The target is ATP synthase subunit delta from the FCB group, possibly a single domain of it.

Target sequence: MNINKIGVRYAKALIALSVEKNIEDKVITDIRLINGLMHEEHRMEDFFKNPTVKMSDKIKFFQSVFQNNIDELTMKFLVMVINKGRELFLKDIFRNTIDFYRELKKIKEVTLITTNDIDSEIKENIINLMKNYFSKNYTIDIHHKVDEEQIGGFLLEVDNKQLDMTVKYQIETIKRDLINTTFQVKL

Starting nanobody binder, numbered sequentially along the chain: EVQLQASGGGLVQPGGSLRLSCAASGITISSFVMSWYRQAPGKQREVVATILRRGTTIYQDSVEGRFTISRDMAKNTVYLQMNSLKPEDTAVYFCNAFNIRYPSLNYWGQGTQVTVSS

Modelled complex:
């Protein structure tokens, strides 16, 4: 296997298992702690690079330092990496794990600004549109604001950025349906 | 005797702020990795924020940008400023001190309850 892929392979395995056990949030906080310590304490990296340090001593070090502060799965993973002789790639493994976790937990923040209050059905339609556009795996956090001076009566922002033209077109369709429904109810 | 006295919890509305304090006695906090952990009912204890011996700070993704860990060496005290609080932040918050050189030196405070509800 290519050395450049070692960090990716181990990170994917850790993320997949942690998600299967529903503890990925706990595992990532453990990884951030260990990674931060390895970057600040240069003696830790020197210890792992030292060819005279036995594999068993590297394992004992992790156990003595982290046993009471990290999850059992995280500890087992570290021990496994050392047993496979891959401890020199730990920083790469941690970086890739953090990157995969951020991709896994993508959250789309949506701000809806309207001239008037809207009912919950219209809110749900916008949430479903956003889930269909980005993928049902994304979490949609919608924030509704009423601005009586809002020109056009309706504005939608995603992650504080302008939407692409495809989404804007679909939003305009919802906006037209809202106007038509309001006329029908009043009539 | 080593004691970590956590305080500053309470009930707050969503969007509100709280400042937690961890006053340490029996240790000098500059020699320790200081962390705030939290435990929601039915969940495992998880690290929320850490300040390393040289001052590097590490945050859980869900709190980054909202929470700030800091320390006052003269008061031997660690703080957690929590802004823009969400219902998901509801938990008992624990202060932890551990020493990387002497790992048996690992101490926990009793915790302080933070409740975010409308």
């Amino acid at each position: 296997m290519n050395i450049n892929k070692i960090g990716v392979r181990y990170a994917k395995a850790l993320i997949a298992l942690s998600v299967e056990k529903n503890i990925e949030d706990k595992v990532i906080t453990d990884i951030r702690l260990i990674n931060g310590l390895m970057h600040e304490e240069h003696r830790m990296e020197d210890f792992f690079k030292n060819p005279t340090v036995k594999m068993s001593d590297k394992i004992k070090f992790f156990q003595s330092v982290f046993q009471n502060n990290i999850d059992e799965l995280t500890m087992k993973f570290l021990v496994m990496v050392i047993n496979k002789g891959r401890e020199l790639f730990l920083k790469d493994i941690f970086r890739n794990t953090i990157d995969f976790y951020r991709e896994l937990k993508k959250i789309k923040e949506v701000t809806l600004i309207t001239t008037n209050d809207i009912d919950s059905e219209i809110k749900e339609n916008i949430i479903n549109l956003m889930k269909n556009y980005f993928s049902k795996n994304y979490t949609i956090d919608i924030h509704h604001k009423v601005d009586e001076e809002q020109i056009g009566g309706f504005l939608l922002e995603v992650d504080n950025k302008q939407l692409d033209m495809t989404v804007k077109y679909q939003i305009e369709t919802i906006k037209r349906d809202l106007i038509n429904t309001t006329f029908q109810v009043k009539l | 005797e080593v004691q970590l006295q956590a305080s500053g919890g309470g009930l707050v509305q969503p969007g509100g702020s709280l400042r937690l304090s961890c006053a340490a006695s029996g240790i000098t906090i500059s020699s320790f990795v200081m962390s705030w952990y939290r435990q929601a009912p039915g969940k495992q204890r998880e690290v929320v924020a850490t300040i390393l011996r040289r001052g590097t700070t590490i945050y859980q993704d869900s709190v980054e940008g909202r929470f700030t860990i800091s320390r006052d060496m003269a008061k031997n005290t660690v703080y957690l400023q929590m802004n823009s609080l969400k219902p998901e932040d509801t938990a008992v918050y624990f202060c932890n001190a551990f020493n990387i050189r002497y790992p048996s030196l690992n101490y926990w405070g009793q915790g302080t309850q933070v409740t975010v509800s409308s």

Every structure and outcome here is a computed prediction, and none has been confirmed by experiment.

The binder's R53, in CDR2, makes a backbone hydrogen bond to target E40 and a salt bridge with E41, while lying near the like charge of R43. Binder T56 also hydrogen-bonds to E40. Is a variant with R53D and T56A affinity-enhancing, affinity-reducing or neutral?

It is predicted to be strongly affinity-reducing, so the starting sequence remains the working design. The variant cannot be placed reliably on the target. Aspartate brings negative charge toward the target's glutamates and alanine has no hydroxyl to offer them, so either swap could be responsible.

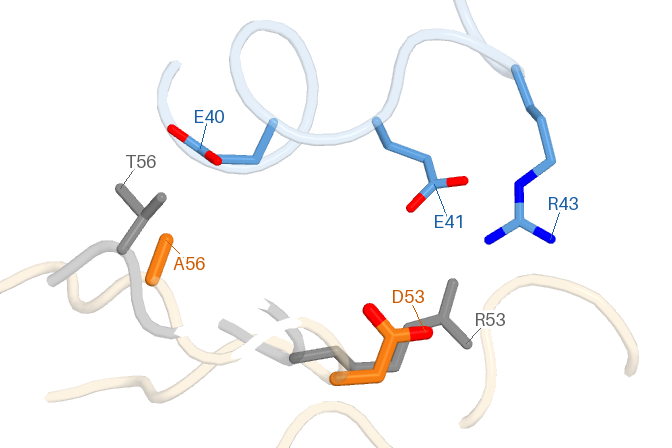
R53D and T56A are shown near target E40, E41 and R43, with old side chains in gray, new ones in orange and target residues in blue. Each close-up shows one of several predicted models, with close polar atoms joined by dashes; the description keeps to bonds found in a majority of the models.

Binder R54 lies against target E40 and shares backbone-mediated hydrogen bonds with it, alongside the bond from binder T56. What do R54G and T56N together do to affinity?

Predicted affinity falls sharply, and no dependable complex emerges. Glycine removes a long, positive side chain and may loosen the loop, though its effect cannot be separated from that of T56N.

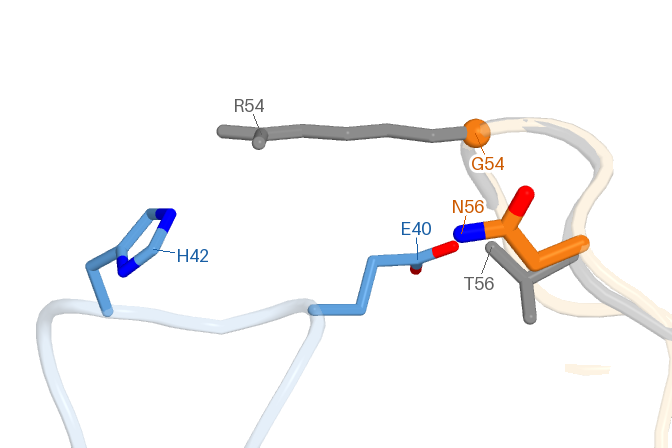
The R54G, T56N variant is overlaid on the working design's pose beside target E40 and H42.

In CDR3, binder F98 rests on the hydrophobic target residues L37 and V65. Would an F98T variant outcompete the working design?

No, it would be expected to lose. Threonine only grazes target V65 and N69, and binder I100 loses its packing against target E41. A small polar side chain probably cannot cover the surface that the ring does.

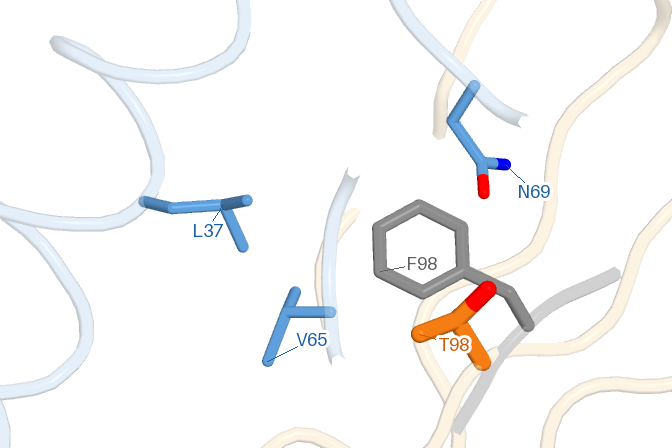
F98T is shown with target L37, V65 and N69.

Binder R53 pairs with target E41, while binder I100 sits against target L37, E41 and M44. How should a variant with R53N and I100Y be classified?

It is modelled as affinity-reducing. N53 keeps the backbone bond to target E40 but loses the salt bridge. Y100 keeps isoleucine's partners and hydrogen-bonds to E41. Binder R101 also gains a salt bridge with E41, and binder T56 a backbone bond to E40. These additions may not repay the loss of R53, or tyrosine may fit less comfortably.

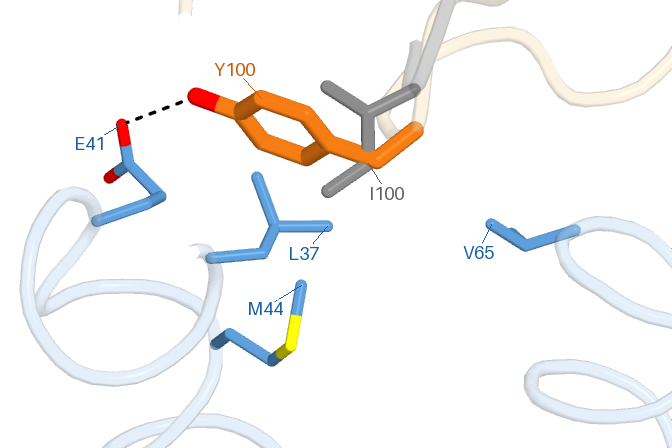
I100Y is shown among target L37, E41, M44 and V65.

Binder I58 leans on R32 in a target helix. How does I58Y affect affinity?

Computed affinity decreases greatly, and the variant has no trustworthy position on the target. With no new contacts to inspect, a tentative explanation is that the ring is too bulky for this spot.

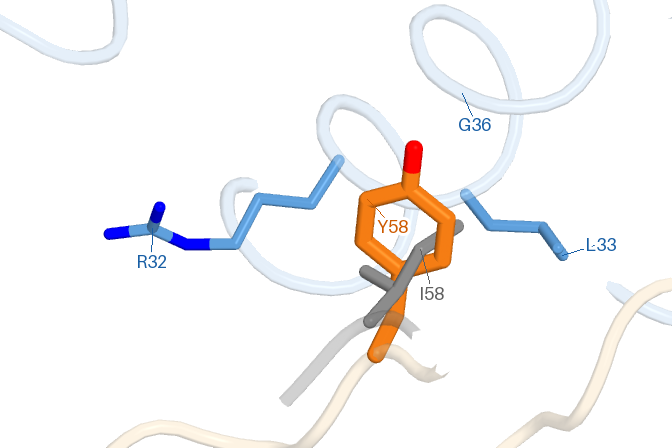
I58Y is shown beside target R32, L33 and G36.

Binder N96 hydrogen-bonds to N69 in a target loop. Would an N96H variant outcompete the working design?

Yes, the prediction is that it would, and it becomes the working design. Histidine only brushes N69. Binder T56 gains a backbone bond to target E40 and binder I58 gains packing on target L33, but binder Y37 loses its hydrogen bonds to N69 and binder T50 loses its packing on L33. This mixed exchange does not clearly explain the gain.

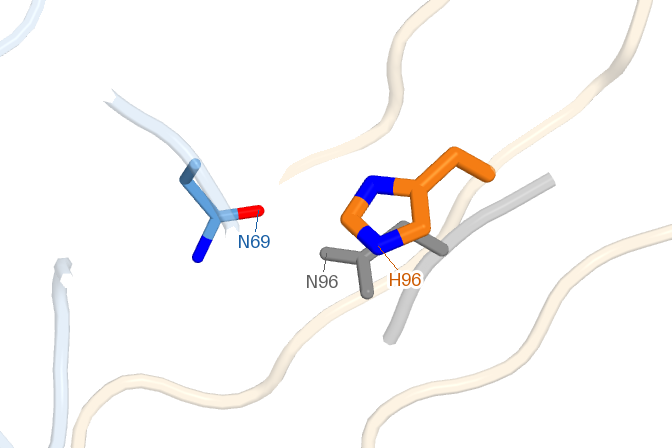
N96H is shown next to target N69.

Binder R54 still engages target E40, and binder I58 now touches target R32 and L33. Is the combination of R54G and I58P enhancing, reducing or neutral?

It is predicted to reduce affinity severely, leaving no credible docked arrangement. Proline removes a backbone hydrogen-bond donor and could distort the end of CDR2. However, R54G also belongs to the earlier unfavorable pair with T56N, so proline cannot take the blame alone.

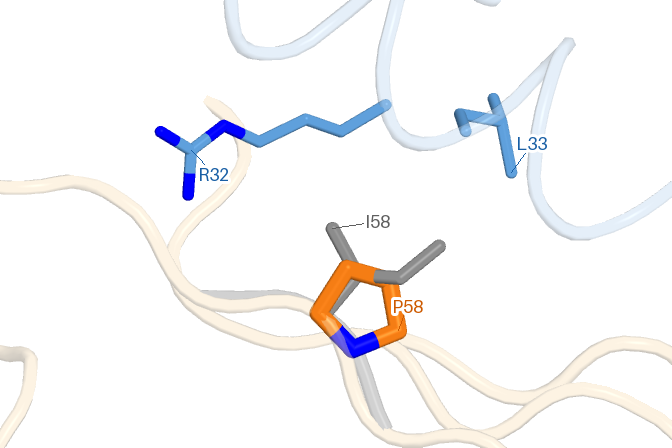
I58P is shown near target R32 and L33, with the variant overlaid on the working design's pose.

Binder N106 makes only glancing contact with target N69 in the working design. What is the effect of N106D on affinity?

Expected affinity drops steeply, and the binder's placement becomes uncertain. Aspartate is about the size of asparagine, which points to the new charge or the lost hydrogen-bond donor. The light original contact does not account for so large an effect.

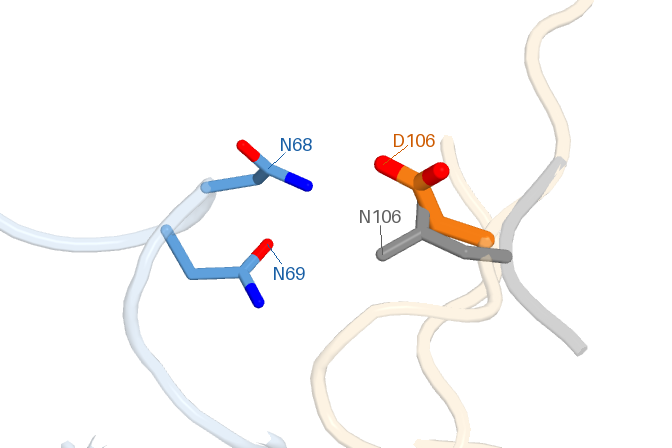
N106D is overlaid on the working design's pose beside target N68 and N69.

Binder T50 now only skims target L33. Would a T50A variant beat the working design for the target?

Yes, it is predicted to, and T50A joins N96H in the working design. Alanine also just skims L33. Elsewhere, binder Y37 regains its bond to the backbone of target N69 and binder I100 reaches target F61, while binder F98 loses packing on N69. A smaller, nonpolar residue may help indirectly by letting its neighbors settle.

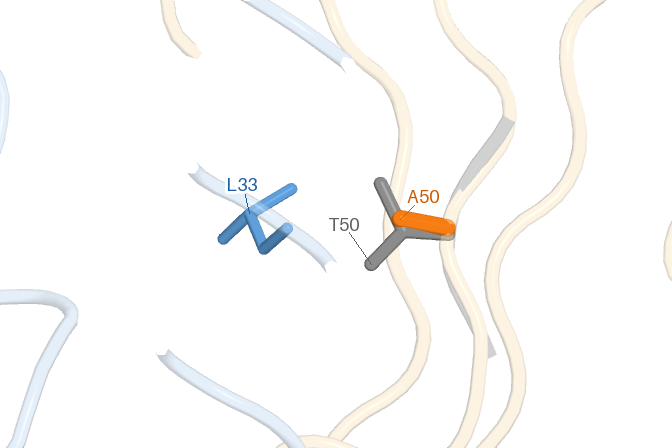
T50A is shown opposite target L33.

Binder F98 currently rests on target V65, and binder P103 on target S64 and V65. Which class fits a variant with F98Y and P103M?

It is affinity-reducing in the prediction. Y98 touches target L37 and V65, while M103 touches target F61 and V65 and makes a backbone hydrogen bond to S64. Binder I100 loses its packing on L37. The cost could come from placing a hydroxyl in a hydrophobic patch, from giving up proline's rigidity, or from both.

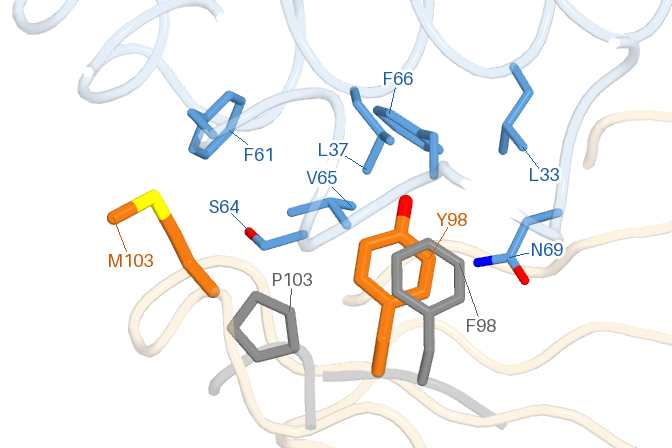
F98Y and P103M are shown with target L33, L37, F61, S64, V65, F66 and N69.

Binder R54 lies along target E40 and bonds to it through the backbone. Does R54K change affinity?

It has no discernible effect on predicted affinity, and the working design keeps arginine. Lysine preserves these contacts and adds a hydrogen bond to the backbone of E40. Either long, positive side chain seems to suit this acidic spot.

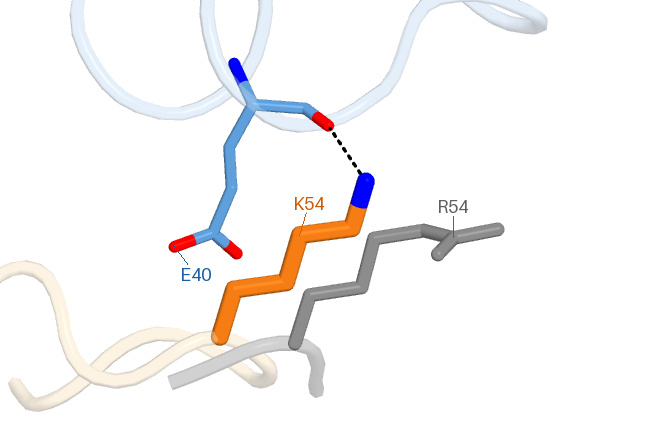
R54K is shown beside target E40.

Binder L52 fits against G36, L37 and E40 on the target helix. Would an L52I variant outcompete the working design?

No, it is expected to lose by a wide margin. Isoleucine touches the same residues, binder T56 gains packing on E40, and binder D61 gains packing on target Y101, so the contacts do not explain the loss. Branching next to the backbone may be awkward here.

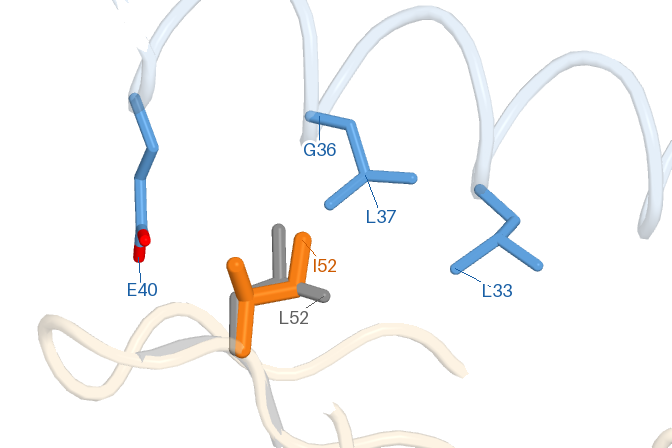
L52I is shown against target L33, G36, L37 and E40.

Binder R54 again starts with its packing and backbone bond to target E40. Does an R54S variant count as enhancing, reducing or neutral?

It is computed to reduce affinity. Serine hydrogen-bonds to E40 but no longer lies against it. Binder R53 and T56 lose their backbone bonds to E40, and binder I100 loses packing on target L37. Set beside the tolerated lysine, this suggests that length, positive charge or both help hold CDR2 in place.

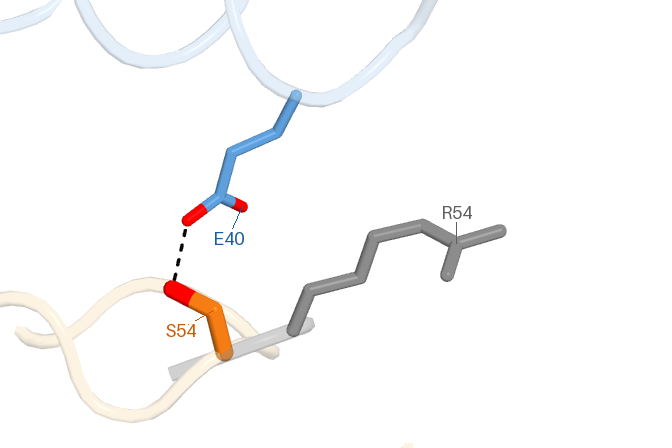
R54S is shown with target E40.

Binder L52 contacts target G36, L37 and E40, and binder H96 by now hydrogen-bonds to target N69. What happens to affinity with L52F and H96N together?

Predicted affinity increases, and both swaps enter the working design, returning position 96 to its starting residue. F52 keeps leucine's partners and adds target L33, while N96 maintains the bond to N69. Binder Y37 gains another bond to N69, binder R45 a backbone bond to target K26, and binder F98 packing on target F66. The ring plausibly fills the space over G36, which has no side chain, but neither swap is tested alone in this background.

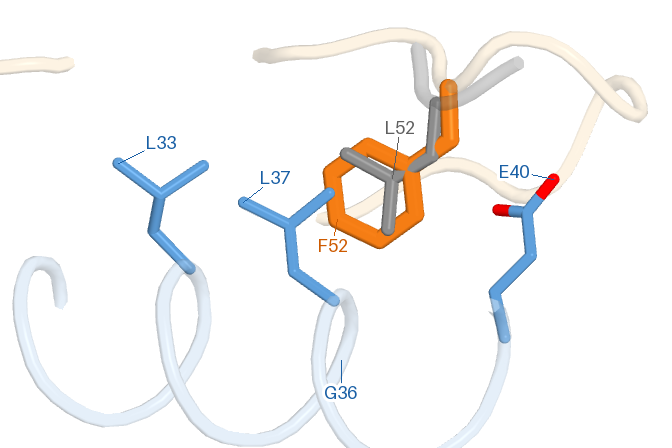
L52F is shown against target L33, G36, L37 and E40.

Binder N96 bonds to target N69, and binder P103 sits on target S64 and V65. Would a variant with N96L and P103V outcompete the working design?

No, it is predicted to fall far behind. Leucine's side chain cannot hydrogen-bond and scarcely reaches N69, and valine retains only S64. The contacts just gained by binder Y37, R45 and F98 disappear, although binder R101 forms a salt bridge with target E41. Losing a polar partner for N69 and losing proline's constraint on CDR3 are both plausible causes.

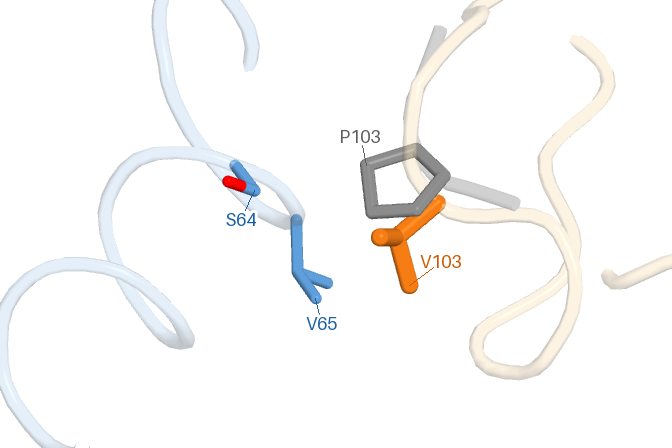
P103V is shown with target S64 and V65.

The best design overall differs from the start by T50A and L52F, and its predicted binding is far better.

Final sequence: EVQLQASGGGLVQPGGSLRLSCAASGITISSFVMSWYRQAPGKQREVVAAIFRRGTTIYQDSVEGRFTISRDMAKNTVYLQMNSLKPEDTAVYFCNAFNIRYPSLNYWGQGTQVTVSS

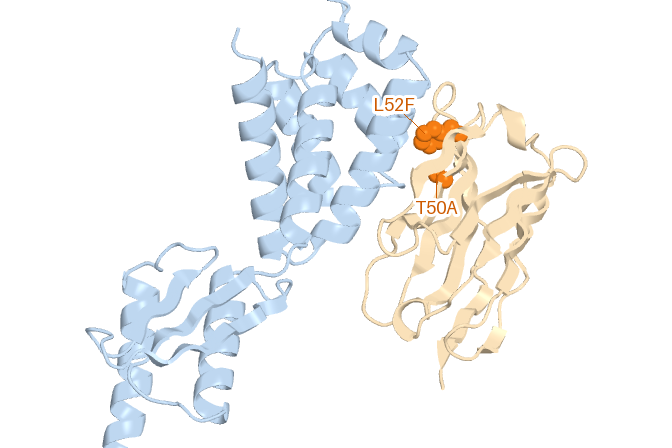
The final complex is shown with the target in pale blue, the binder in pale orange, and the T50A and L52F side chains as orange spheres.

The predictions favor a binder that covers the target's hydrophobic surface around L33, L37, M44, F61, V65 and F66 with well-fitted nonpolar side chains. In the best design these are phenylalanines at binder positions 52 and 98, isoleucines at 58 and 100, and proline at 103, with a small alanine at 50. Shape appears to matter as much as hydrophobicity: isoleucine at 52, tyrosine at 58 and threonine at 98 are each disfavored on their own.

Around that core, the predictions favor long, positive side chains facing target E40 and E41, with arginine kept at binder position 53 and arginine or lysine at 54. Target N69 is best served by uncharged polar partners, namely binder Y37, N106, and asparagine or histidine at 96. The binder's framework adds contacts with target K26 and T29 and a salt bridge from its D61 to target R32, though no swap tests these. The predictions argue against serine at binder position 54 and aspartate at 106. Less certainly, since the evidence comes from paired swaps, they also argue against glycine at 54, proline at 58, leucine at 96, and replacing R53, T56 or P103.